An aspartate on a loop is the landmark of this site on the DUF4325 domain-containing protein from Planctomycetota. Its negative charge lies between an isoleucine and a phenylalanine, with a glutamate on a neighboring helix and two arginines on another loop. A 64-residue minibinder with two helices was modeled against this surface.

Target sequence: MIHDVGAIAKKCGLGNILSGRRTSPSVREKLEGEFVEIRKSGVEVLDFSKIDIVDFSAADEIVAKLAGRMEQGEYGEGTILLSGCNDAVREGLEVALKQKDLCLMHVDGKKKWSLVGELNPYLRETLDLCMRDGTLLARDLSAELKLKLNTASTRLINLFAKHLVLRKEDPENKIGREYTYCSPLSSLP

Starting binder: SEYLRRDIAFLKKQVREFRQMIREEQARGTRRSKPLIVKYRGIIRGSKQAIRDLQAWLAEVERQ

Every structure here was computed, and every verdict on binding is a prediction from the modeled interface, not a measurement.

That aspartate is the target's Asp55. The binder's first helix ran across it, reaching Phe56 and Ser57 on one side and Ala88, Glu91 and Gly92 on the other. The second helix met the target's loops at Asp52, Ile53 and Arg22. Each design below was made from the working design, the best one up to that point, and compared with it.

## Design 1: A50K

The binder's Ala50, on the second helix, only grazed the target's Ser19. Predicted engagement of the target by the A50K variant waned sharply.

The variant had no reliable placement on the target, so its contacts could not be read. Lysine is far longer than alanine and carries a charge, and there may have been no room for it against the loop. The starting binder remained the working design.

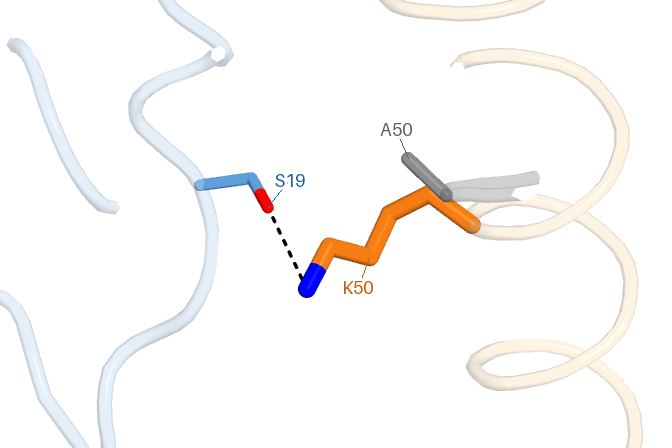
A50K beside the target's Ser19, with the old side chain in gray, the new one in orange and target residues in blue. Each close-up shows one of several predicted models, with close polar atoms joined by dashes; the text follows the consensus of the predictions, so the two can differ.

## Design 2: W57E

Farther along the second helix, the binder's Trp57 rested against the target's Arg22. The prediction marked W57E as a major upgrade to binding.

Glu57 made only light contact with Arg22 in this model, so the contacts alone did not explain a gain this large. A plausible reason is that a negative, water-friendly side chain suited the neighborhood of the target's Arg21 and Arg22 better than a bulky ring did. This became the working design.

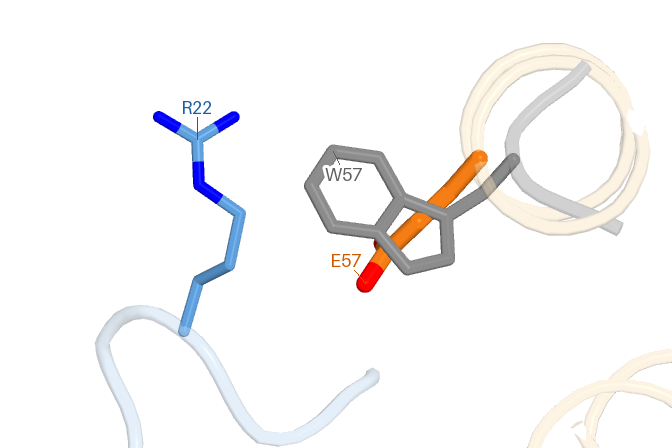
W57E next to the target's Arg22.

## Design 3: R6M and L11I

Both swaps fell on the first helix, where Arg6 leaned on the target's Phe56 and hydrogen-bonded to Gln99, and Leu11 lay against Asp55. With both made, recognition of the target was predicted to continue essentially unaltered.

Met6 kept the Phe56 contact but lost the hydrogen bond, and Ile11 still touched Asp55. This suggests that the bond to Gln99 mattered little, though the two swaps could have offset each other. Neither was kept.

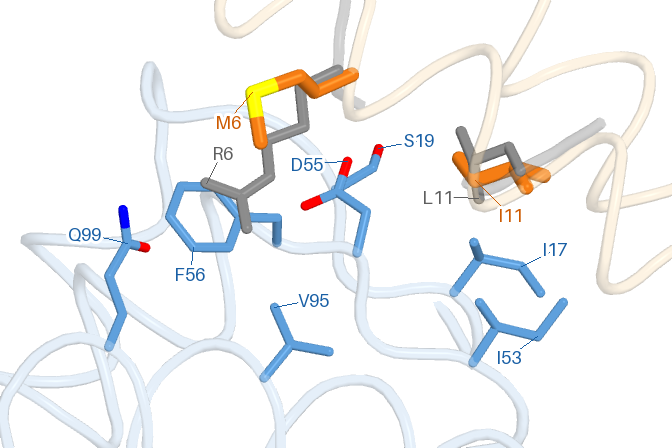
R6M and L11I with nearby target residues, including Asp55, Phe56 and Gln99.

## Design 4: K12Q

The binder's Lys12, on the first helix, had no lasting contact with the target. With K12Q, the binder was expected to bind about as tightly as before.

Gln12 found no partner either. Both side chains are comfortable in water, and removing a charge away from the interface apparently made little difference. Lys12 stayed.

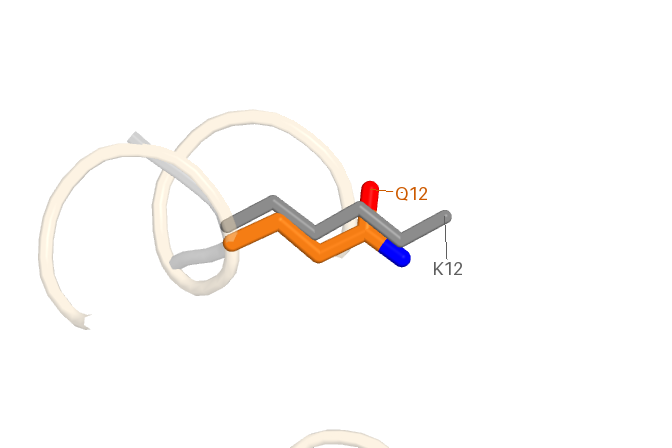
K12Q, with no target residue close enough to be drawn.

## Design 5: F10Y and L54F

The binder's Phe10 sat in the middle of the interface, against the target's Asp55, Glu91 and Gly92. Leu54, on the second helix, brushed Ser19, Gly20 and Asp55. When the binder took on F10Y and L54F, the modeled result was a large loss of binding.

No dependable bound arrangement emerged. Tyrosine's hydroxyl may have been hard to bury where the ring met the target's helix, or the larger Phe54 may have crowded the loop. The pair could not show which was responsible, and both were dropped.

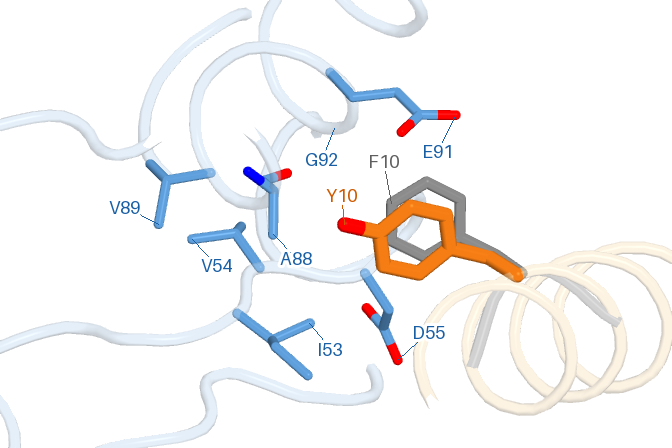
F10Y laid onto the earlier design's pose, among target residues including Asp55, Glu91 and Gly92.

## Design 6: Y3R

In the working design, Tyr3 at the start of the first helix lay against the target's Arg21 and Phe56. Engagement by the Y3R variant fell steeply in the prediction.

Arg3 formed a salt bridge with the target's Asp60 and touched Ser57, while the binder's Phe10 picked up a contact with Phe56. But Arg3 also pressed its positive charge close to Arg21, and that repulsion probably outweighed the gains. The swap was discarded.

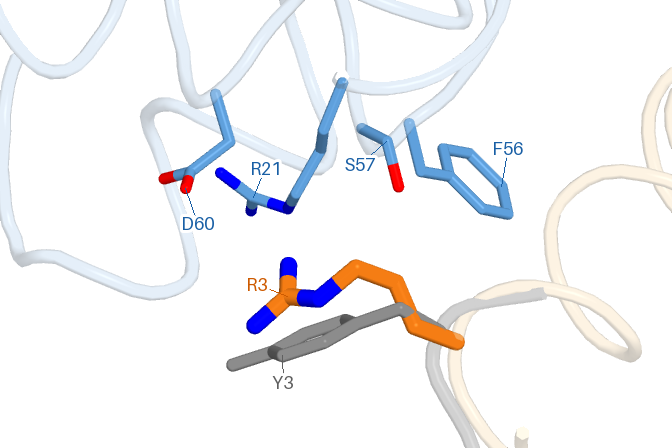
Y3R with the target's Arg21, Phe56, Ser57 and Asp60.

## Design 7: G46W

The binder's Gly46, on the second helix, made glancing contact with the target's Ile17. G46W came out as a severe downgrade to predicted binding.

The binder no longer settled convincingly on the target. Glycine has no side chain and lets a helix approach a loop closely, so the largest residue of all likely did not fit. Gly46 stayed.

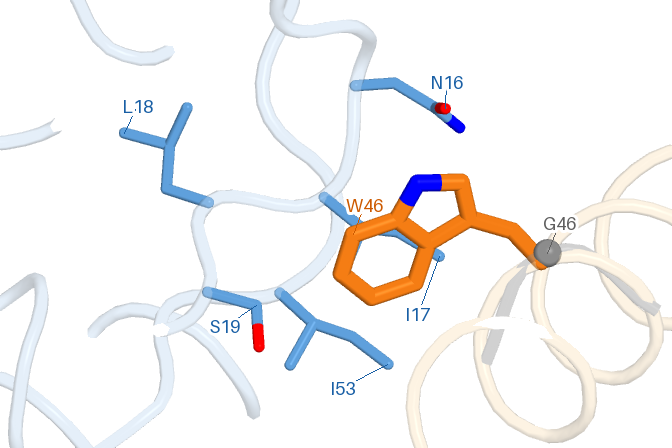
G46W laid onto the earlier design's pose, near the target's Asn16, Ile17, Ser19 and Ile53.

## Design 8: D7F and S47Y

The binder's Asp7 touched the target's Asp55 and Ser57, with hydrogen bonds to the backbone of Phe56 and Ser57 and to the Ser57 side chain. Its charge also sat close to the like charge of Asp55. Ser47, on the second helix, skimmed Ile17 and Ile53. With D7F and S47Y made, recognition was predicted to deteriorate badly.

The modeled complex was too uncertain to yield contacts. A phenylalanine side chain cannot make aspartate's hydrogen bonds, and both swaps put large rings where small residues had been, so either could have done the damage. Neither was carried forward.

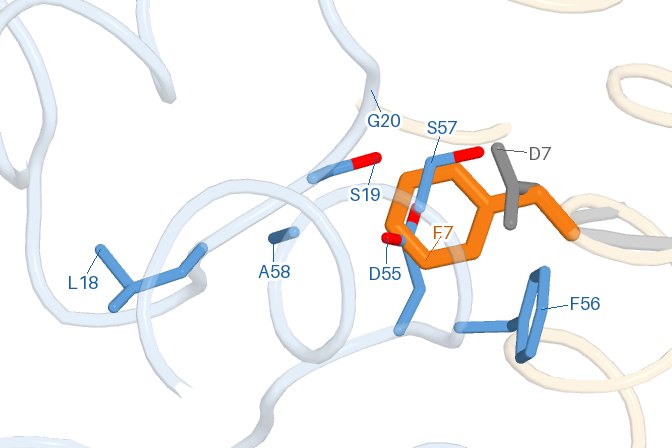
D7F laid onto the earlier design's pose, beside target residues including Asp55, Phe56 and Ser57.

## Design 9: D7S

This swap changed only the binder's Asp7, with its hydrogen bonds to Phe56 and Ser57 and its like-charged neighbor Asp55. With D7S, the binder was expected to bind far less tightly.

Ser7 removed the charge conflict, still touched Asp55 and kept both kinds of hydrogen bond to Ser57. It lost the bond to the Phe56 backbone and the close fit against Ser57. Backbone NH groups at the start of a helix make a good seat for a carboxylate, and one short hydroxyl was probably a poor substitute. Asp7 stayed.

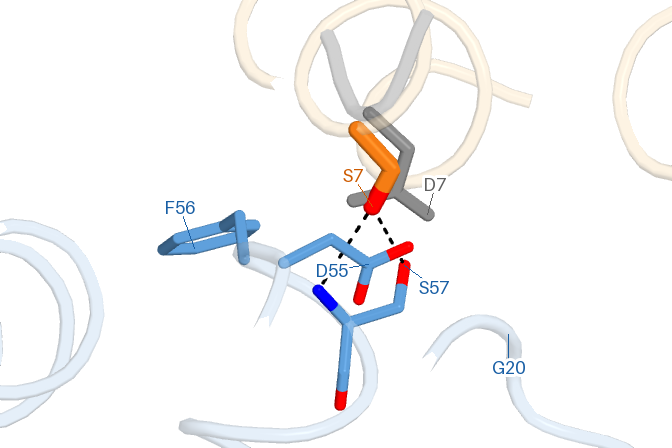
D7S with the target's Gly20, Asp55, Phe56 and Ser57.

## Design 10: Y3S and I22V

The binder's Tyr3 lay against the target's Arg21 and Phe56, while Ile22, later in the first helix, had no regular contact with the target. Taking on Y3S and I22V brought a predicted loss of binding.

Ser3 only brushed Arg21 and Ser57, and Val22 stayed clear of the target. Giving up the ring's contacts may have been the cost, but valine could also have weakened the binder's own helix. The working design was unchanged.

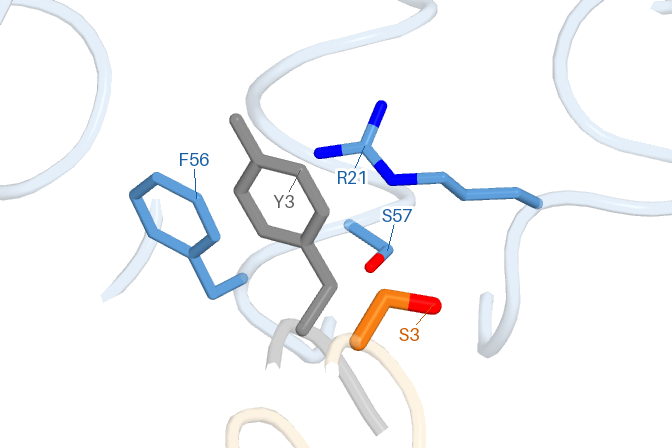
Y3S near the target's Arg21, Phe56 and Ser57.

## Design 11: E17N

The binder's Glu17, on the first helix, held its negative charge close to the target's Glu91. Predicted engagement by the E17N variant intensified.

The shorter, neutral Asn17 hardly reached Glu91, and elsewhere the binder's Tyr3 lost its contact with Phe56. The gain most likely came from relieving repulsion. Unlike Asp7, this acid had no hydrogen bonds to the target to make up for its charge. E17N joined W57E in the working design.

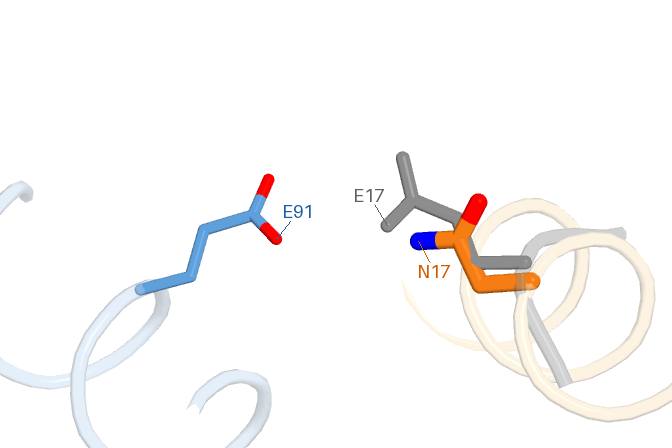
E17N beside the target's Glu91.

## Design 12: Y3S and S47A

By now the binder's Tyr3 rested only on the target's Arg21, and Ser47 still skimmed Ile17 and Ile53. Together, Y3S and S47A were an upgrade to predicted binding.

Ser3 hydrogen-bonded to the target's Ser57, and Ala47 kept the light touch on both isoleucines. Alanine favors helices and suits nonpolar neighbors, so either swap could have helped.

Y3S had fared worse in design 10, but there it had a different partner swap, displaced a tyrosine that still reached Phe56, and made no such hydrogen bond. This time both swaps entered the working design.

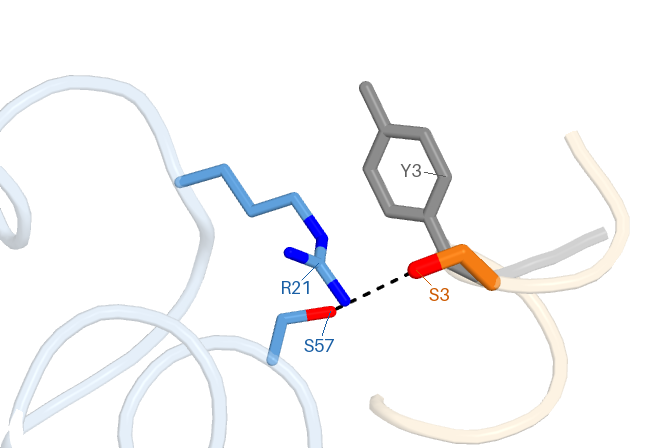
Y3S with the target's Arg21 and Ser57.

## Design 13: L54S

The binder's Leu54 made faint contact with the target's Ser19, Gly20 and Asp55. With L54S made, recognition was predicted to carry on much as before.

Ser54 grazed only Ser19. The leucine's bulk apparently contributed little, so shrinking it cost little. The swap was not kept.

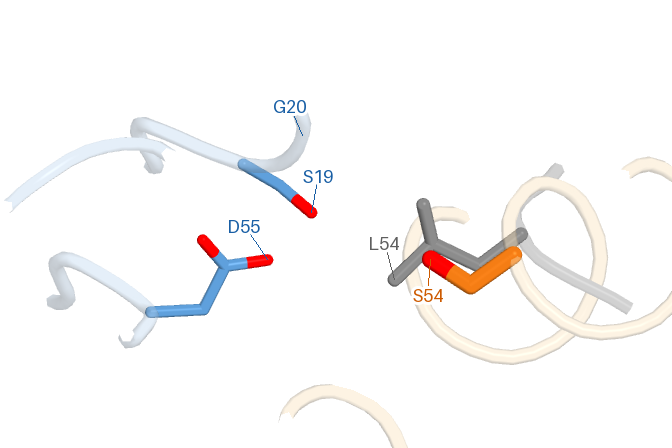
L54S near the target's Ser19, Gly20 and Asp55.

## Design 14: L11H

The binder's Leu11 lay against the target's Asp55. With L11H, the binder was expected to bind roughly as tightly.

His11 kept that contact and added hydrogen bonds to Ser19 and Asp55, and the binder's Phe10 gained a contact with Ile53. Polar groups must shed water to pair up at an interface, and that cost may have canceled the benefit. Leu11 stayed.

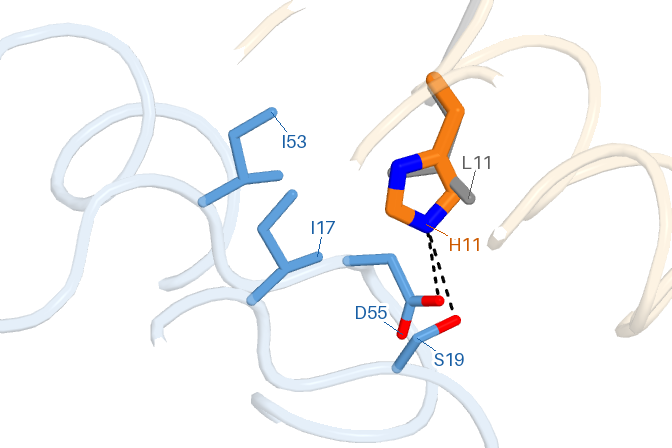
L11H with the target's Ile17, Ser19, Ile53 and Asp55.

## Design 15: L11E

Another swap replaced the same Leu11, next to the target's Asp55. When the binder took on L11E, the result was a large predicted loss of binding.

The variant found no trustworthy position on the target. Leucine, isoleucine and histidine had all been tolerated here, which points to charge as the problem. Glu11 would have added another carboxylate beside Asp55, which already had the binder's Asp7 close by. The swap was dropped.

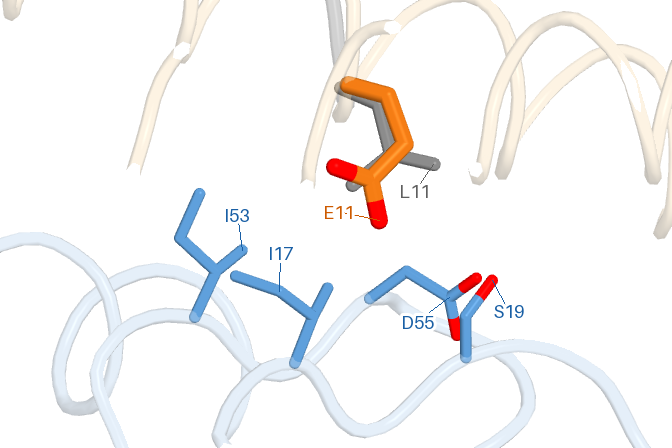
L11E laid onto the earlier design's pose, near the target's Ile17, Ser19, Ile53 and Asp55.

## What this target wants

Design 12 was the best overall, carrying Y3S, E17N, S47A and W57E. It was predicted to bind far better than the starting binder, with a confidently modeled interface in which Glu57 now formed a salt bridge with the target's Arg22.

Final binder: SESLRRDIAFLKKQVRNFRQMIREEQARGTRRSKPLIVKYRGIIRGAKQAIRDLQAELAEVERQ

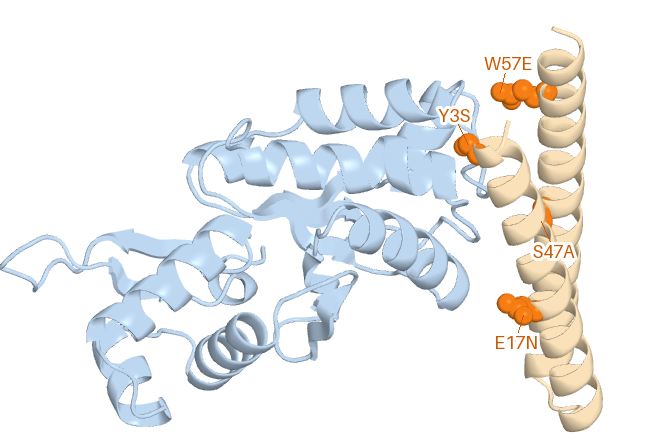
The final complex, with the target in pale blue, the binder in pale orange and the side chains that differ from the start as orange spheres.

The predictions favor a first helix anchored by Asp7, hydrogen-bonded to the target's Ser57, with Phe10 lying across Asp55, Glu91 and Gly92. Binder position 11 can be leucine, isoleucine or histidine, and position 6 can offer Phe56 a long side chain such as arginine or methionine. Serine at position 3 and alanine at 47 were favored as a pair.

The binder's Lys13 and Gln14 supplied polar partners for Glu91, Gln14 and Phe18 covered Ile53 and Ala88, and Ile43 met Asp52 and Ile53. These four were never swapped, so their roles rest on the models alone.

Among the swaps, the clearest preferences concern charge. The predictions favor glutamate at binder position 57 near Arg22, and a neutral residue at 17 near Glu91. They disfavor an acid at 11 beside Asp55 and arginine at 3 beside Arg21, yet Asp7 is worth keeping despite its like-charged neighbor. They also favor small residues where the second helix passes the target's loops. Added bulk at 46 or 50 fared badly, as did the paired swaps that put rings at 47 and 54.